User: Which surface of the Deinococcus spore coat protein U domain-containing protein does this 81-residue minibinder cover?

Target: MRNIALLALTAVLGTASAVTTNTQTTPLKLKVDNVCVTAYSGFDGASRNYTWGTLDLGKINAVSSVTSSAQVLAVDCNYKTALTVIQPTSITLTNENGDTFSINNDVWSLSNPLSVQFREAGSYTPNWGYGPYQYYAWSADFKLGGPGTGYGSAWSIPGGSYTGNLEVKFEYNE

Starting binder: GLEELISIMLNNEESEKKYIEEQINKELADLEDKTERAMYFHLQDIIKMSENPEESGVTPEQVRKMLEDLAEDYEEWKAEQ

A model of the two together, with the target as the first chain:
Amino acid sequence: MRNIALLALTAVLGTASAVTTNTQTTPLKLKVDNVCVTAYSGFDGASRNYTWGTLDLGKINAVSSVTSSAQVLAVDCNYKTALTVIQPTSITLTNENGDTFSINNDVWSLSNPLSVQFREAGSYTPNWGYGPYQYYAWSADFKLGGPGTGYGSAWSIPGGSYTGNLEVKFEYNE
Amino acid sequence: GLEELISIMLNNEESEKKYIEEQINKELADLEDKTERAMYFHLQDIIKMSENPEESGVTPEQVRKMLEDLAEDYEEWKAEQ
Repeated sequence: MRNIALLALTAVLGTASAVTTNTQTTPLKLKVDNVCVTAYSGFDGASRNYTWGTLDLGKINAVSSVTSSAQVLAVDCNYKTALTVIQPTSITLTNENGDTFSINNDVWSLSNPLSVQFREAGSYTPNWGYGPYQYYAWSADFKLGGPGTGYGSAWSIPGGSYTGNLEVKFEYNE
Repeated sequence: GLEELISIMLNNEESEKKYIEEQINKELADLEDKTERAMYFHLQDIIKMSENPEESGVTPEQVRKMLEDLAEDYEEWKAEQ
């Protein structure tokens, strides 16, 4: 009895067993939509319209000028998502008396002395805890005023404290 | 550079935020690499979010984590240059 059990164990160790493997295939489908949100949505998928702090463009008069540059858009997108930025054609400012003027999206010149131009300031692929995603930064470069010839300066702009809003839009393919 | 500016932010010196923003603008003036520039802009974003926590919804713990992640990305990027 004991010797039969030992021989059976030894025979099993010396013998290769045939194994049959069969495969069943089920095709899968999944759609992952792209998403871009203003930077720091909290990565919970909530879309937020984030209002930046006030950009102070400073003070000008008819014989002086100001140049400034500031970030005006920051966007997080899922990995490899491309962004298209929709630039405004102009920015309208209004003073306390209801007078208005526009800053035009075009190169500075004597015929466009209140100028803004937009550009992609930088982009990269951050790797923050949840794996890689895409970041885009856009800036606005202001040039307000020019040489004191009466053309290309603030001669036609009534005095006052001017305010307005800069709205930059973006789109992406889902 | 950016690692020093992040270190100043991590030490929670509120009076230094204006200094950091001034240094970011100064250093950006001479930067051409879009990746490096983007990391400096990302630090500006973090500063702005931290100054407006009710609007941004960012907690101090989240600010610290973002700064640490940005520093790590920058060091990794530098090592590959």

Advisor: It covers a patch of strands and loops rich in aromatic side chains. The binder's third helix lies across target Ala121 to Tyr124, Tyr135 and Gln71, reaching Tyr40 and Trp52, while its fourth helix meets the target loop carrying Trp128. Every structure and binding outcome here comes from a prediction, with nothing measured.

User: The first trial is M39Y, where binder Met39 in helix 3 rests against target Tyr124. Would the variant be a stronger or a weaker candidate?

Advisor: Much weaker, the prediction suggests. It cannot be placed reliably on the target, perhaps because a rigid ring does not fit where flexible methionine does. The starting binder remains the parent sequence, the best so far and the basis for the next trial.

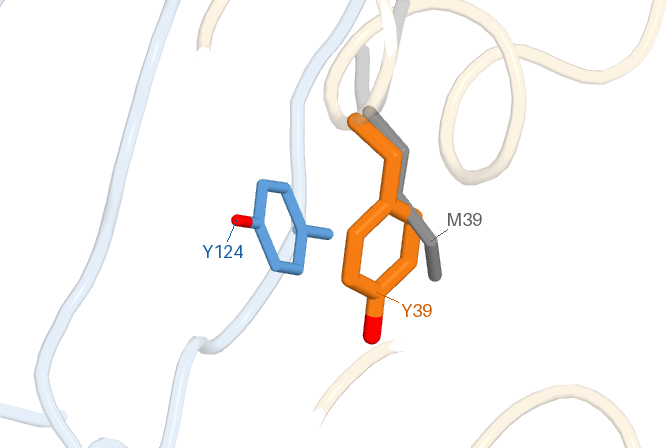
M39Y beside target Tyr124, with the old side chain gray, the new one orange and the target blue. These views use one predicted model apiece and draw its polar contacts as dashes; the text follows the consensus of the predictions, so the two can differ.

User: Binder Phe41 touches target Gln71, Ala121 and Ala137, binder Gln62 has no steady partner, and binder Asp69 touches target Trp128. How does F41I/Q62F/D69I fare against the parent sequence?

Advisor: It is predicted to fare far worse, with no dependable bound arrangement. Losing the broad phenylalanine ring over the target's strands may matter, but the three mutations cannot be judged separately.

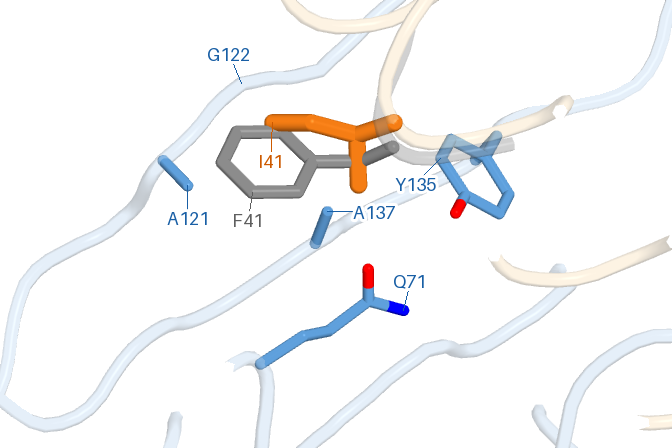
F41I with target Gln71, Ala121, Gly122, Tyr135 and Ala137.

User: L31A/M39F/H42F changes a loop leucine with no regular target contact, Met39 again, and binder His42, which hydrogen-bonds to target Tyr124 and sits against it, Trp128 and Tyr135. Does it retain, exceed or fall short of the parent's binding?

Advisor: It falls far short in the prediction, and no credible complex emerges. Two phenyl rings could crowd the target's aromatic cluster, though no single mutation can be blamed.

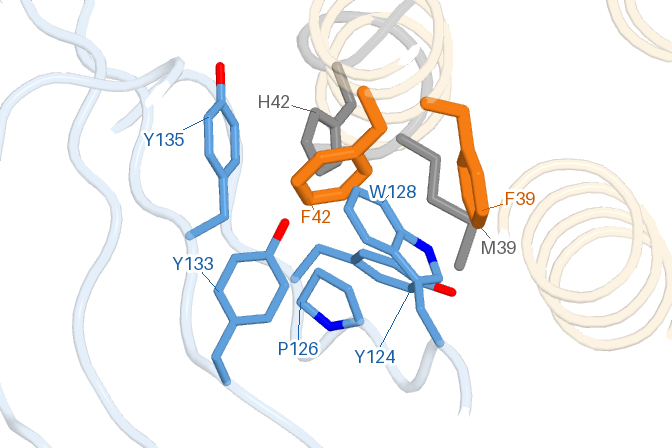
H42F and M39F with target Tyr124, Pro126, Trp128, Tyr133 and Tyr135.

User: Binder Met66 in helix 4 leans on target Trp128. Could M66I weaken the interaction?

Advisor: Yes, it is expected to. Ile66 still meets target Trp128 and adds Phe43, but binder Asp45 loses its contact with target Trp52. The branched side chain may alter how the helices sit, offsetting the added contact.

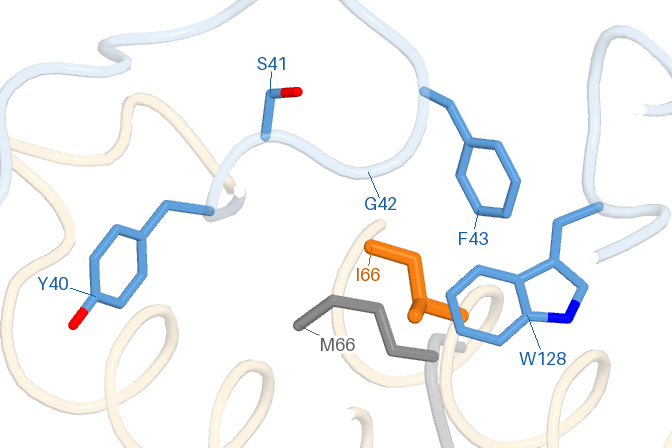
M66I with target Tyr40, Ser41, Gly42, Phe43 and Trp128.

User: H42V replaces the helix 3 histidine that sits among target Tyr124, Trp128 and Tyr135. Is that a stronger or a weaker candidate?

Advisor: Stronger, it seems from the prediction, and H42V joins the parent sequence. Val42 keeps the contacts with target Trp128 and Tyr135. The hydrogen bond to target Tyr124 passes to binder Asp73, and binder Asp45 now lies against target Tyr40. A compact nonpolar side chain probably suits this aromatic pocket while freeing the tyrosine for another partner.

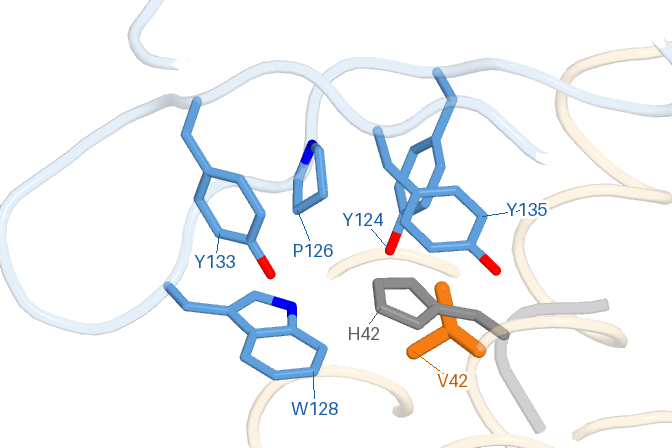
H42V with target Tyr124, Pro126, Trp128, Tyr133 and Tyr135.

User: Binder Glu16 in helix 2 makes no lasting contact with the target. How does E16D fare?

Advisor: About equally, as modelled. Asp16 does not engage the target either, so shortening the side chain while keeping its charge presumably matters little. The parent sequence keeps Glu16.

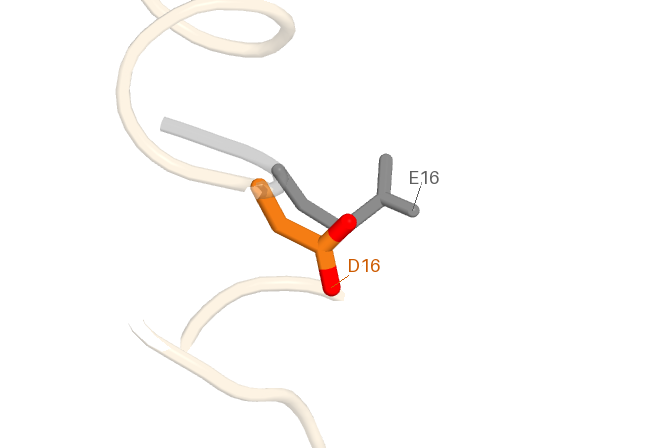
E16D, with no target residue near enough to draw.

User: Binder Leu70 in helix 4 lies against target Trp128. Does L70Y retain, exceed or fall short of the parent's binding?

Advisor: Its predicted binding falls far short, and its position on the target is uncertain. Tyrosine may be too bulky or too polar for the space beside the tryptophan.

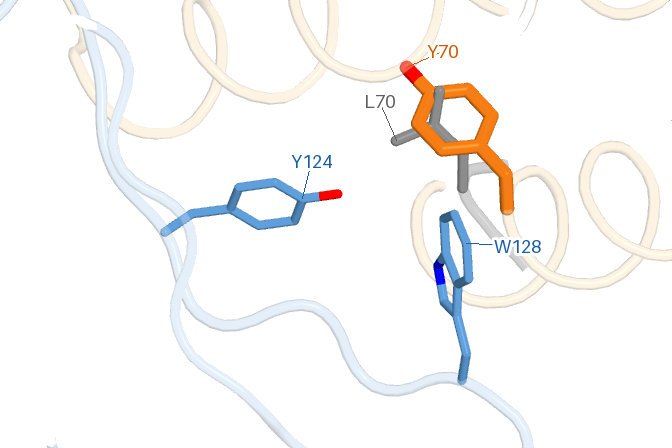
L70Y with target Tyr124 and Trp128.

User: Could L70S, at that same contact with target Trp128, weaken the interaction?

Advisor: Yes, the prediction is weaker. Ser70 only grazes the tryptophan. With both a larger and a smaller hydroxyl-bearing residue doing worse, the position seems to prefer leucine's size and nonpolar character.

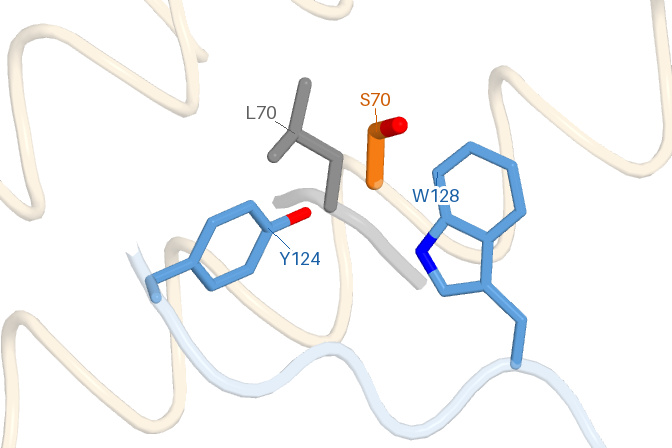
L70S with target Tyr124 and Trp128.

User: Binder Asp73 in helix 4 hydrogen-bonds to target Tyr124, Trp128 and the backbone of Asn127. Would D73I be stronger or weaker?

Advisor: Far weaker, by the prediction, with no trustworthy placement. Isoleucine's side chain cannot accept hydrogen bonds, so the mutation probably removes an anchor for this target loop.

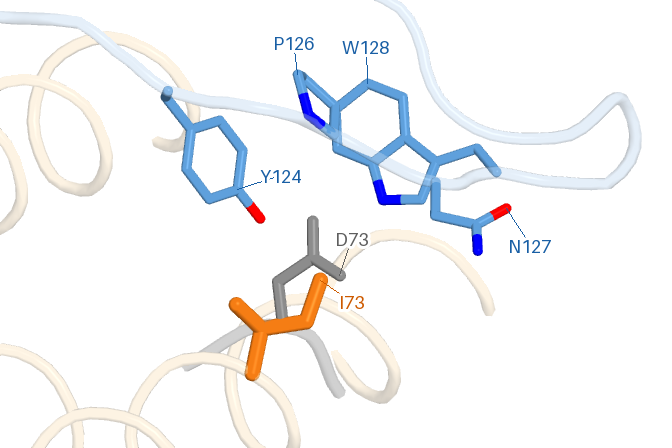
D73I with target Tyr124, Pro126, Asn127 and Trp128.

User: Binder Arg37 hydrogen-bonds to the backbone of target Ala121, close to the like charge of Arg119. Binder Lys48 touches target Tyr40 and Trp52, and binder Met66 touches target Trp128. How does R37V/K48D/M66Y fare?

Advisor: Its computed outcome is far worse, without a convincing bound structure. Any relief of charge repulsion may be outweighed by a lost hydrogen bond or disturbed packing, but the individual effects are unknown.

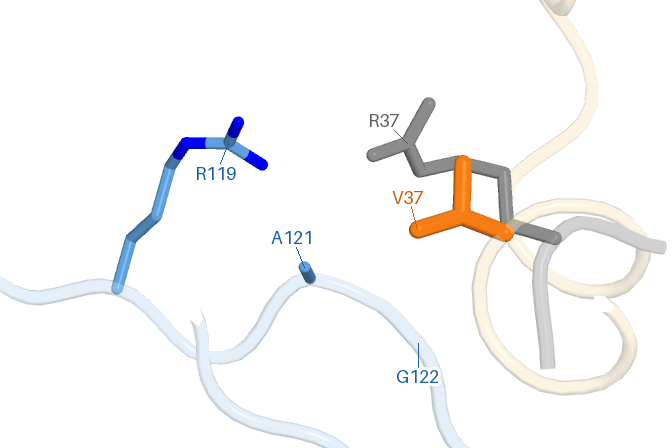
R37V with target Arg119, Ala121 and Gly122, the variant overlaid on the earlier design's pose.

User: Binder Asp45 in helix 3 hydrogen-bonds to target Tyr40 and Tyr135. Does D45A retain, exceed or fall short of the parent's binding?

Advisor: It is predicted to fall far short, and no reliable complex forms. A carboxylate can accept hydrogen bonds from both tyrosine hydroxyls, whereas a methyl group cannot, which suggests another polar anchor.

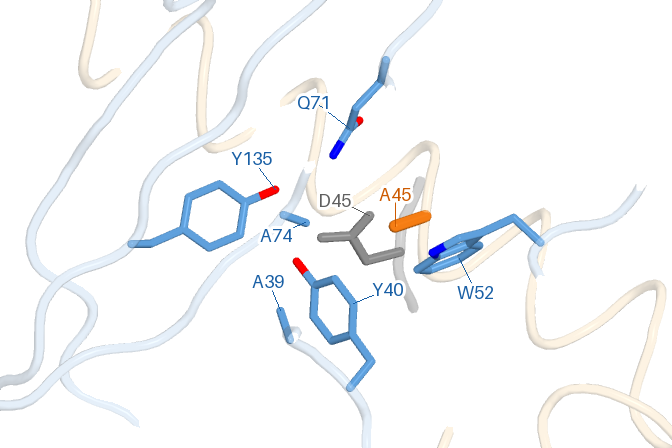
D45A with target Ala39, Tyr40, Trp52, Gln71, Ala74 and Tyr135.

User: Binder Val42 nestles against target Trp128 and Tyr135. Could V42T weaken the interaction?

Advisor: Yes, weaker binding is expected. Thr42 keeps target Trp128 but loses Tyr135. Binder Asp73 also loses its hydrogen bond to target Tyr124, although binder Arg37 gains packing against target Ala121. Threonine has nearly valine's shape, so its polarity is the likely problem.

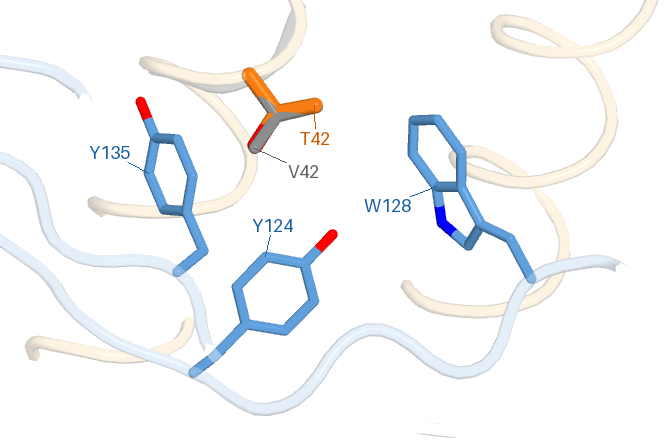
V42T with target Tyr124, Trp128 and Tyr135.

User: D45L/K48E/M66K replaces the aspartate bonded to target Tyr40 and Tyr135, the lysine against target Tyr40 and Trp52, and the methionine on target Trp128. Is it a stronger or a weaker candidate?

Advisor: Much weaker as computed, with no well-defined binding mode. Losing the Asp45 carboxylate could be enough, given D45A, though the two charge changes may contribute.

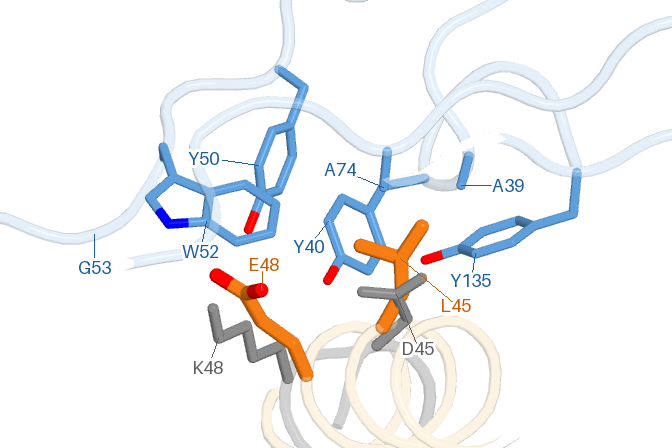
D45L and K48E with target residues including Tyr40, Tyr50, Trp52 and Tyr135, the variant overlaid on the earlier design's pose.

User: Binder Thr35, early in helix 3, touches target Tyr124. How does T35A fare?

Advisor: It is predicted to fare better, so the parent sequence now carries T35A/H42V. Ala35 makes a backbone-to-backbone hydrogen bond with target Ser123, while binder Phe41 loses a contact with target Tyr135. Alanine favors helices, and its small size may let this one approach the target strand more closely.

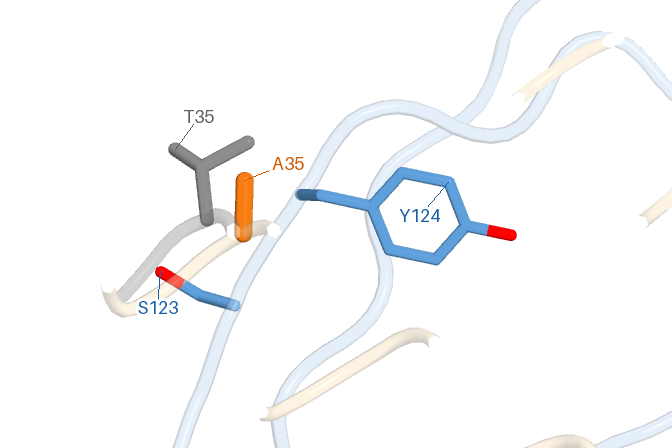
T35A with target Ser123 and Tyr124.

User: Binder Pro53, in the loop after helix 3, has no persistent target contact. Does P53L retain, exceed or fall short of the parent's binding?

Advisor: It falls far short in the model. Leu53 makes no steady contact either, but the binder shifts and its Met49 loses touch with target Tyr50. Proline's restricted backbone may hold the loop in a shape that positions the interface.

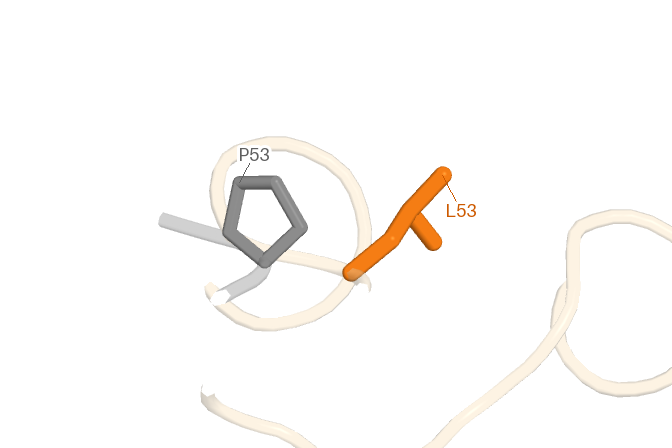
P53L, with no target residue near enough to draw.

User: Binder Gln44 in helix 3 just brushes target Gln71, binder Val58 in a loop rests on target Arg48, and binder Asp69 in helix 4 touches target Trp128. Could Q44L/V58I/D69Y weaken the interaction?

Advisor: Unlikely; it is predicted to strengthen it, and all three mutations are carried forward. Leu44 has no steady target contact, Ile58 only skims target Arg48, and Tyr69 lies against target Trp128 and Gly129. The ring's wider coverage of that loop is a plausible reason, but this trial does not isolate it.

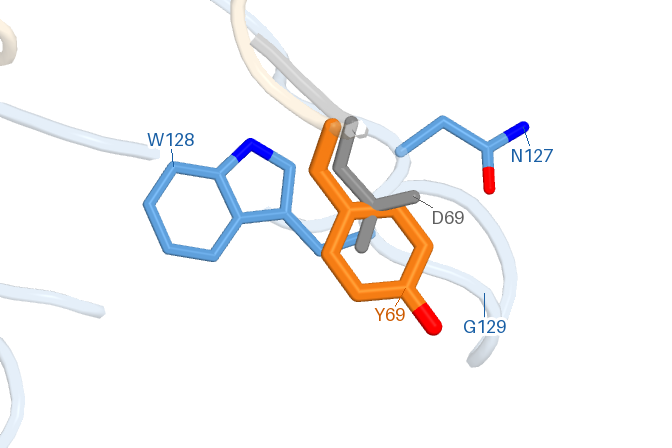
D69Y with target Asn127, Trp128 and Gly129.

User: Which design is best overall?

Advisor: The one carrying T35A/H42V/Q44L/V58I/D69Y. It is predicted to be far better than the starting binder, with a confidently modelled interface.

Its sequence is: GLEELISIMLNNEESEKKYIEEQINKELADLEDKAERAMYFVLLDIIKMSENPEESGITPEQVRKMLEYLAEDYEEWKAEQ

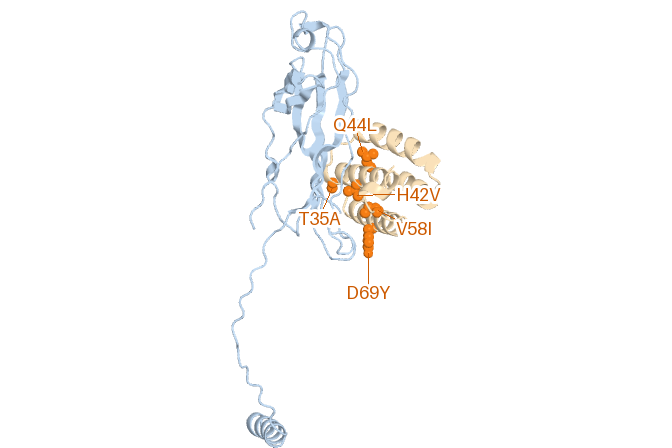
The final complex, with the target pale blue, the binder pale orange and the side chains that differ from the start as orange spheres.

User: What does this target want from a binder?

Advisor: The predictions favor two aspartate anchors with well-fitted nonpolar packing between them. In the final model, binder Asp45 hydrogen-bonds to target Tyr40, Trp52, Gln71 and Tyr135, and binder Asp73 to target Tyr124, Trp128 and the Asn127 backbone.

Along the binder's third helix, they favor a small alanine at 35, flexible methionine at 39 and compact, nonpolar valine at 42. Binder Ala38 and Phe41 also cover the target's strands, though neither is tested alone. Near target Trp128, they favor binder Met66 and Leu70, although the leucine is not among the final model's steady contacts. Binder Tyr69 fits there too, with support only as part of a triple mutation.

The predictions argue against making either anchor nonpolar, putting tyrosine at binder position 39 or 70, placing small polar residues at 42 or 70, or swapping Met66 for branched isoleucine. They also favor keeping binder Pro53, which appears to support the interface without being part of it.